The target is the Ecp2 effector protein domain-containing protein from Puccinia graminis f. sp. tritici.

Target sequence: MTKMAVYTFFFLISLSTRSSILATDKICSATFTANKDDCAKARTFIPYTGPADNQVFDSKDVEKGKSGTCRISVSSKGDAANASASKKDIEAAIDDILSCSNSAGIAVIQGKVGTFEIDISQP

Starting minibinder: SREFERRIDRLMRYARREGSLILQHILDRAREGRVSPGLKIDFKNAIRQRVSDLEIQREMIEVVDAA

The structures and binding effects we discuss are a model's predictions, presumably reasonable guesses, and none has been measured.

## Position 39

In our computational screen, L to H at binder position 39 is predicted to leave binding about unchanged. This helix 3 leucine only grazes target I106, and histidine grazes I106 and D119, so there is probably little to lose. Elsewhere, binder D42 gains a hydrogen bond to target S29, while binder H25 loses one to target K77. We keep the parent, our best design so far.

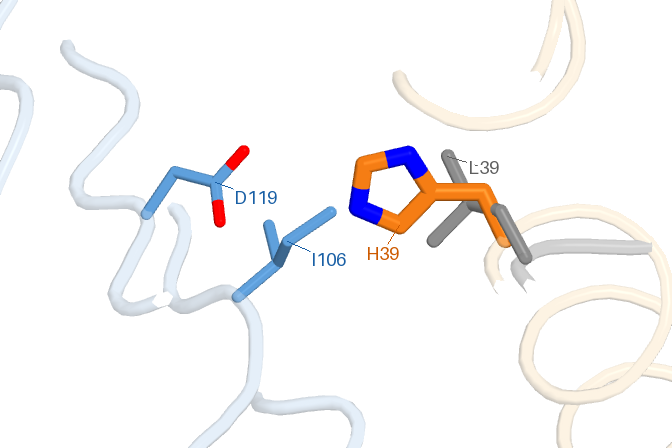
L to H at position 39, with the old side chain gray, the new one orange, and target I106 and D119 blue. Throughout, dashed lines are the polar contacts of just the one model drawn; the text follows the consensus of the predictions, so the two can differ.

## Positions 2 and 55

The next variant, R to H at position 2 with E to R at position 55, is classed as affinity-neutral by the prediction. These sites, in helices 1 and 4, make no consistent target contact before or after, which may explain their tolerance. The parent stays.

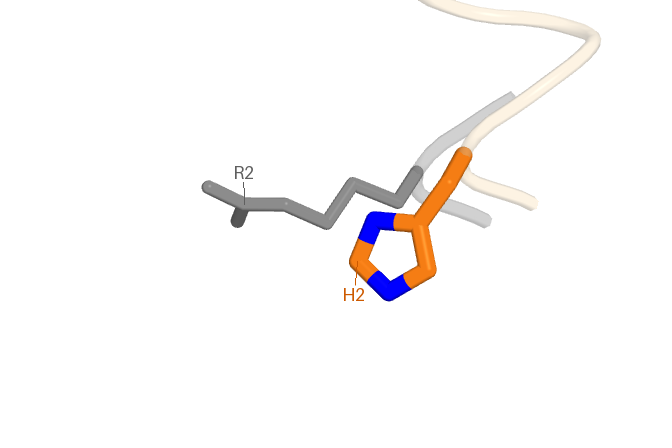
R to H at position 2, with no target residue near enough to draw.

## Positions 21 and 29

Introduced together, L to Y at position 21 and R to I at position 29 severely compromise predicted affinity. In the parent's helix 2, L21 rests against target D25 and V108, and R29 forms a salt bridge with target E117. Tyrosine is bulkier and isoleucine has no charge, so either could be responsible. The variant cannot be placed reliably on the target, and we drop it.

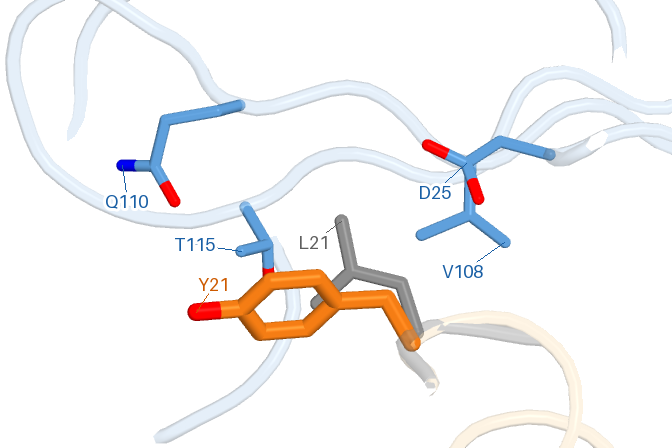
L to Y at position 21, overlaid on the parent's pose, with target D25, V108, Q110 and T115.

## Positions 22 and 42

With I to L at position 22 and D to S at position 42, modelled binding is weaker than the parent's. Binder I22, in helix 2, nestles against target D25, K26, I27 and V108. Binder D42, in helix 3, touches target S29 and hydrogen-bonds to the backbone of A30. Altered branching or a shorter reach might spoil that fit, but the variant's pose is too uncertain to tell. Neither substitution is kept.

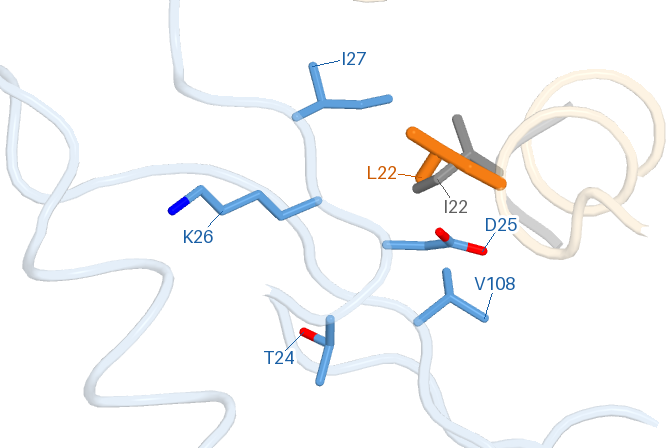
I to L at position 22, with target T24, D25, K26, I27 and V108.

## Positions 1 and 21

Our screen predicts that S to D at position 1 with L to K at position 21 weakens binding. The binder's first residue stays clear of the target either way. Lysine at 21 gives up leucine's contact with target V108 and only brushes D25 and Q110, suggesting that a charged tip suits this greasy spot poorly. We discard the pair.

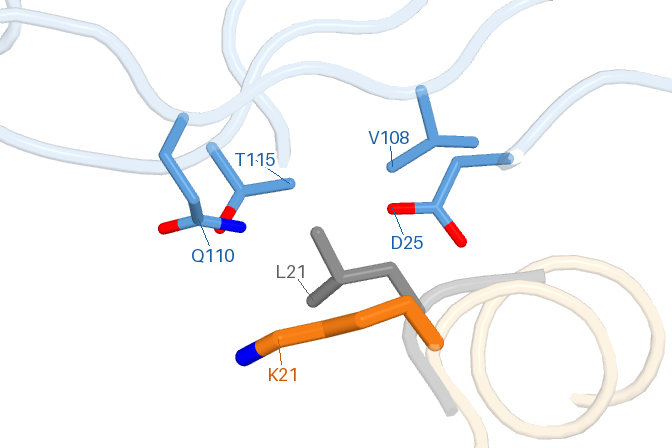
L to K at position 21, with target D25, V108, Q110 and T115.

## Position 21

On its own, L to A at position 21 is predicted to be affinity-reducing. Alanine no longer reaches target V108 and scarcely meets D25. Binder I22 and D42 gain hydrogen bonds, and binder H25 loses its bond to target K77. That last loss also occurs in the neutral position 39 variant, so the missing hydrophobic packing is the likelier cause. Leucine stays.

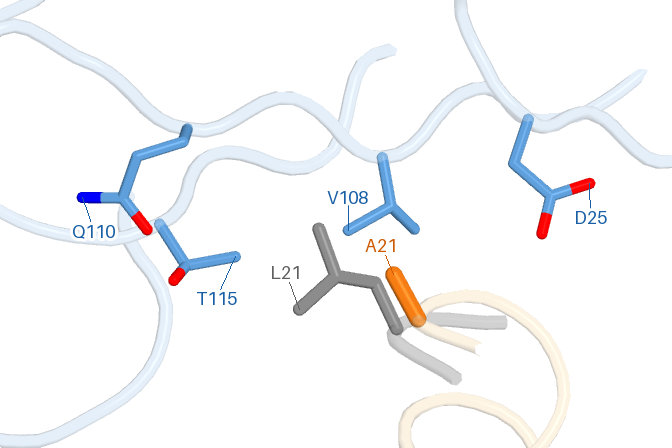
L to A at position 21, with target D25, V108, Q110 and T115.

## Positions 25 and 42

Putting H to Q at position 25 and D to Q at position 42 into the binder sharply lowers computed affinity. Binder H25, in helix 2, hydrogen-bonds to target K77 and E117 and leans on V108. Glutamine can hydrogen-bond too, but it lacks the ring of H25 and the charge of D42. No trustworthy pose emerges to separate these possibilities, and the parent stands.

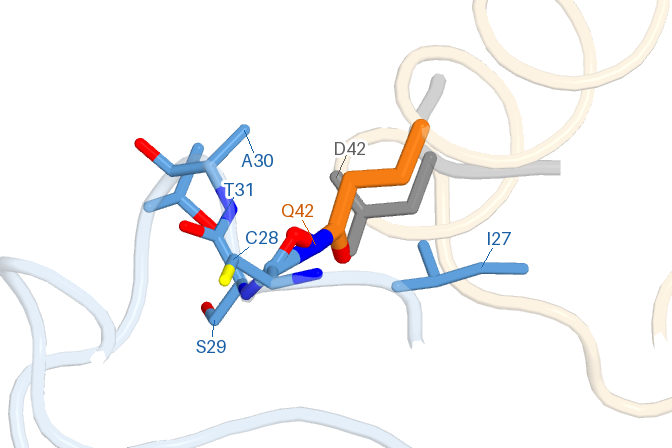
D to Q at position 42, with target I27, C28, S29, A30 and T31.

## Positions 33 and 54

With G to R at position 33 and L to R at position 54, predicted binding is stronger than the parent's. Neither the loop site at 33 nor the helix 4 site at 54 holds a target contact, before or after, so contacts do not explain the gain. Both arginines go forward in the new parent.

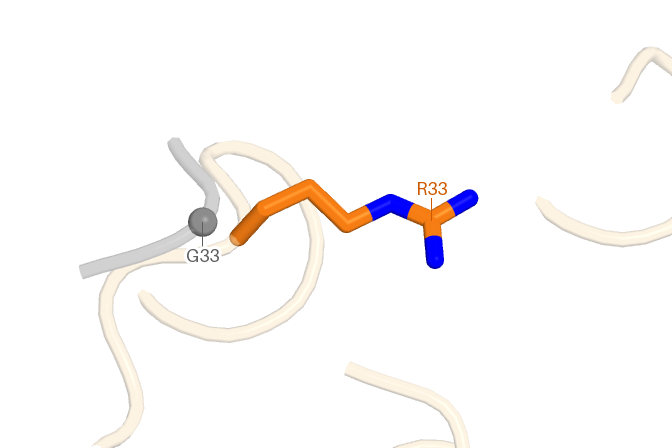
G to R at position 33, with no target residue close enough to show.

## Positions 25 and 26

In the screen, H to Q at position 25 with I to K at position 26 is predicted to weaken binding greatly, and the pose becomes unreliable. Besides replacing the histidine, this puts a charge where binder I26, in helix 2, packs against target I27. Burying lysine there would probably be costly, though we cannot divide the blame. We keep neither change.

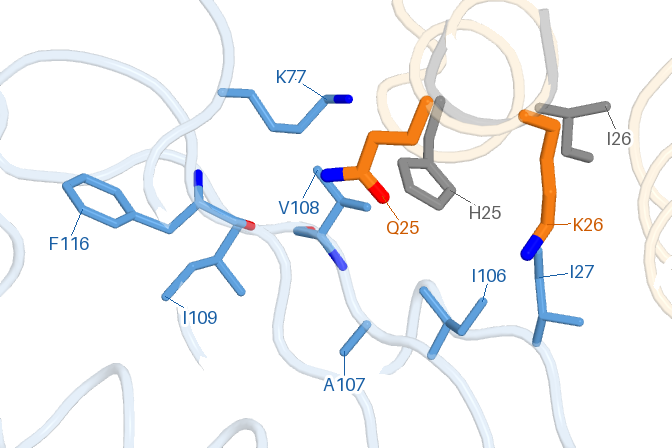
H to Q at position 25 and I to K at position 26, overlaid on the parent's pose, with target I27, K77, I106, A107, V108, I109 and F116.

## Positions 28 and 42

The prediction classes D to E at position 28 with D to F at position 42 as strongly affinity-reducing. Binder D28, in helix 2, forms a salt bridge with target K77, and glutamate preserves the charge while extending its reach. Phenylalanine cannot make the side-chain hydrogen bond from 42 to the target's A30 backbone, making it a plausible culprit. Without a dependable pose that remains a guess, and both aspartates stay.

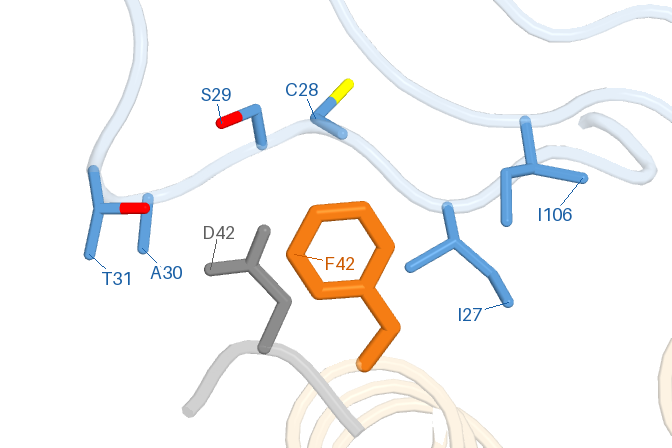
D to F at position 42, with target I27, C28, S29, A30, T31 and I106.

## Positions 33 and 65

Introduced into the parent, R to G at position 33 and D to E at position 65 reduce modelled affinity. Neither the loop residue nor the helix 4 residue engages the target in either form, so contacts offer no explanation. The result fits a benefit from R33, but the second substitution prevents a firm conclusion. We retain the parent.

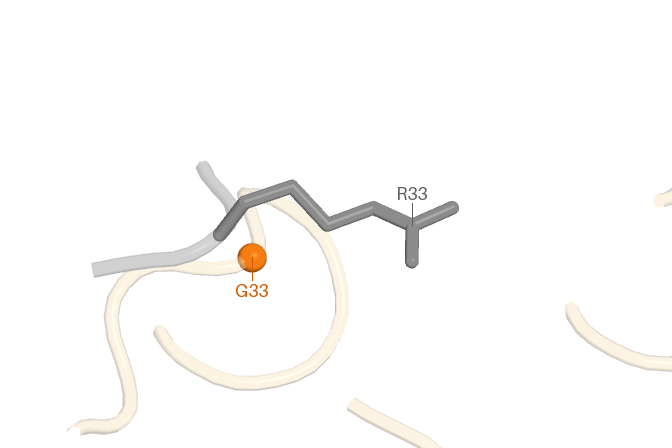
R to G at position 33, with no target residue within drawing range.

## Positions 21 and 42

With L to I at position 21 and D to S at position 42, binding is expected to be far weaker than the parent's. Isoleucine keeps target V108 but loses I109, which L21 touches in this parent. Serine still bonds to the target's A30 backbone but no longer packs against S29. Meanwhile, binder H25 and D28 both release target K77, and binder R34 brings a like charge near it. These shifts may add up, and we reject the pair.

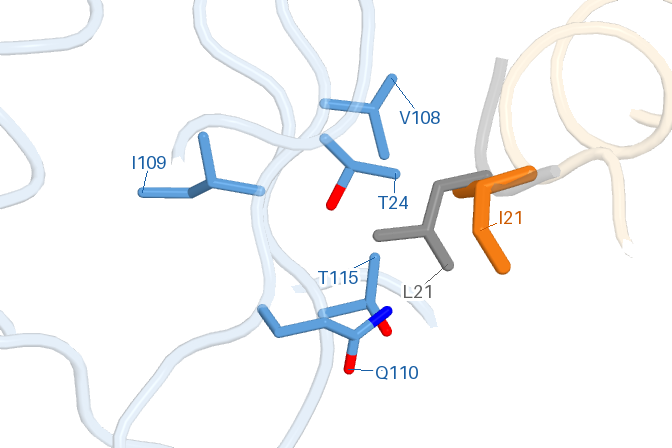
L to I at position 21, with target T24, V108, I109, Q110 and T115.

## Positions 25 and 52

Our screen predicts that H to I at position 25 with S to K at position 52 strengthens binding. Isoleucine gives up histidine's hydrogen bonds and its V108 contact, simply resting against target E117, while loop position 52 remains out of contact. Binder D28 also loses its salt bridge. However, binder R29 gains one with target D119, and binder G38 and I41 now engage target T31. That rearrangement may account for the gain, though neither substitution alone can be credited. This becomes the parent.

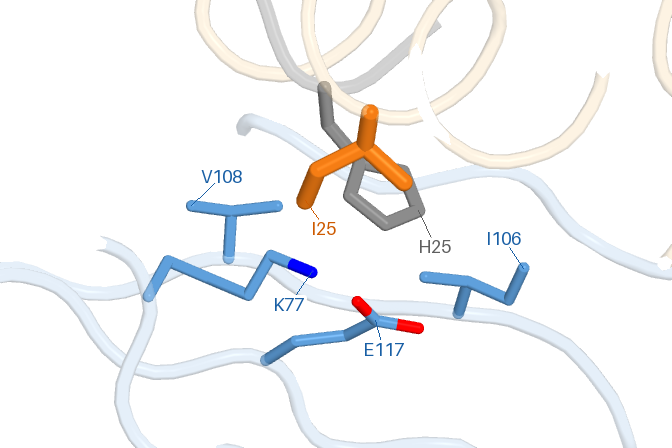
H to I at position 25, with target K77, I106, V108 and E117.

## Position 25

The single substitution I to D at position 25 comes out as strongly affinity-enhancing in the prediction. Where isoleucine touched only target E117, aspartate packs against K77, V108 and E117 and forms a salt bridge with K77. Binder D28 regains its own bridge to K77, and binder L39 settles against target I106. Pairing with the lysine apparently outweighs the repulsion from nearby E117. We carry the aspartate forward.

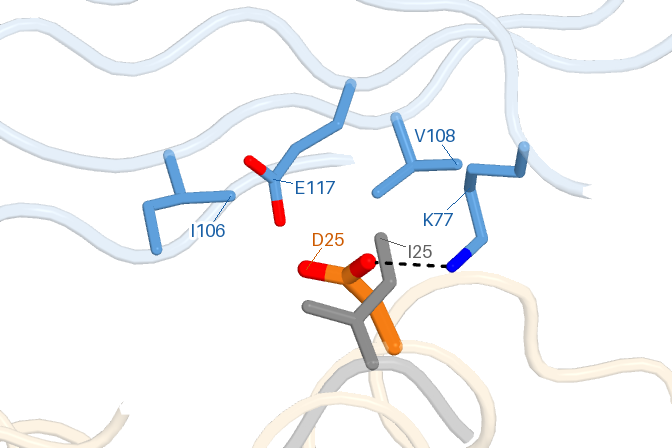
I to D at position 25, with target K77, I106, V108 and E117.

## Positions 25 and 38

Once D to Y at position 25 and G to E at position 38 enter the binder, computed affinity falls. Tyrosine spreads across target I27, I106, V108 and E117 and hydrogen-bonds to E117. Yet the salt bridges from binder positions 25, 28 and 29 all disappear. In helix 3, E38 touches target T31 but lacks glycine's backbone hydrogen bond to it. Extra packing seems not to repay the lost polar interactions, so the parent remains.

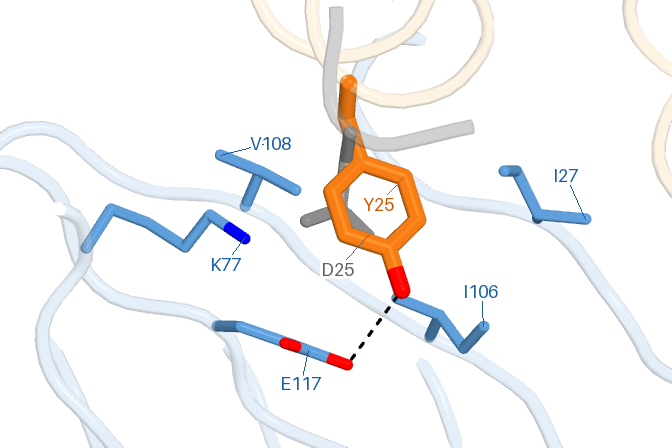
D to Y at position 25, with target I27, K77, I106, V108 and E117.

## Position 50

With R to H at position 50, predicted binding is much weaker than the parent's. This helix 3 arginine hydrogen-bonds to the backbone of target K26, whereas the shorter histidine makes no lasting contact. Binder G38 and L39 also lose their hold on target T31 and I106, suggesting that the long arginine helps seat the whole helix. We keep R50.

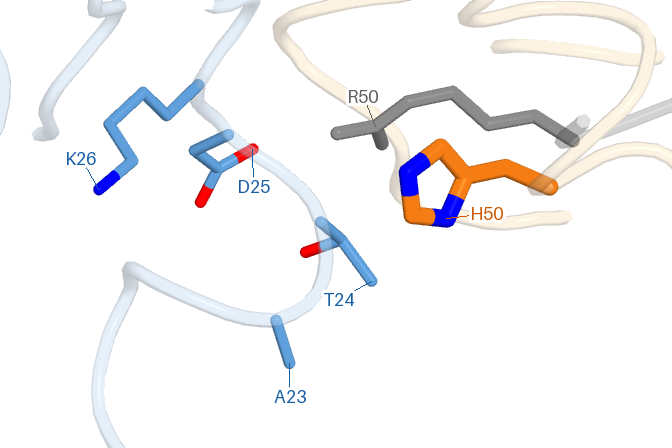
R to H at position 50, with target A23, T24, D25 and K26.

## What the predictions favor

The best design carries H to D at position 25, G to R at 33, S to K at 52 and L to R at 54. Its interface is confidently modelled, and its predicted binding is far better than the starting design's.

Final sequence: SREFERRIDRLMRYARREGSLILQDILDRARERRVSPGLKIDFKNAIRQRVKDREIQREMIEVVDAA

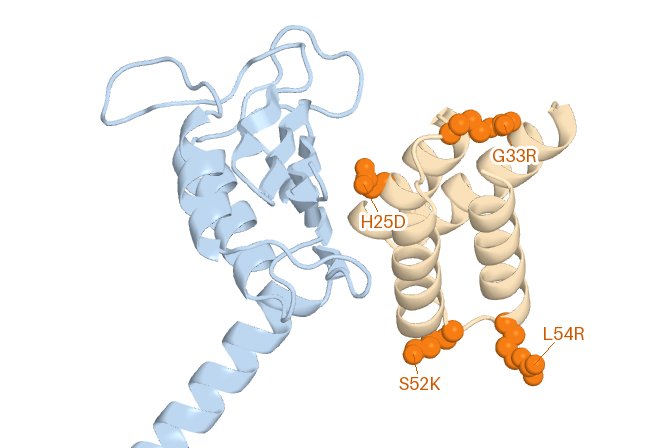
The final complex, with the target pale blue, the binder pale orange, and side chains that differ from the start as orange spheres.

The predictions favor hydrophobic binder residues over the target's strand residues I27, I106 and V108. L21, I22, I26, L39, F43 and A46 fill that role, with leucine preferred over every alternative tried at 21.

Around that patch, they favor matched charges: binder D25 and D28 facing target K77, and binder R29 facing target E117 and D119. Helix 3 adds hydrogen bonds, from G38 and D42 to the target's S29 to T31 loop, and from the long R50 side chain to the K26 backbone. Binder R33, K52 and R54 accompany predicted gains, but their individual roles remain unexplained.

The clearest things to avoid are truncating L21 and shortening R50. Replacing D42, putting a charge at 26, or trading the salt bridges for aromatic bulk at 25 also looks unfavorable, although we see those changes only alongside other substitutions.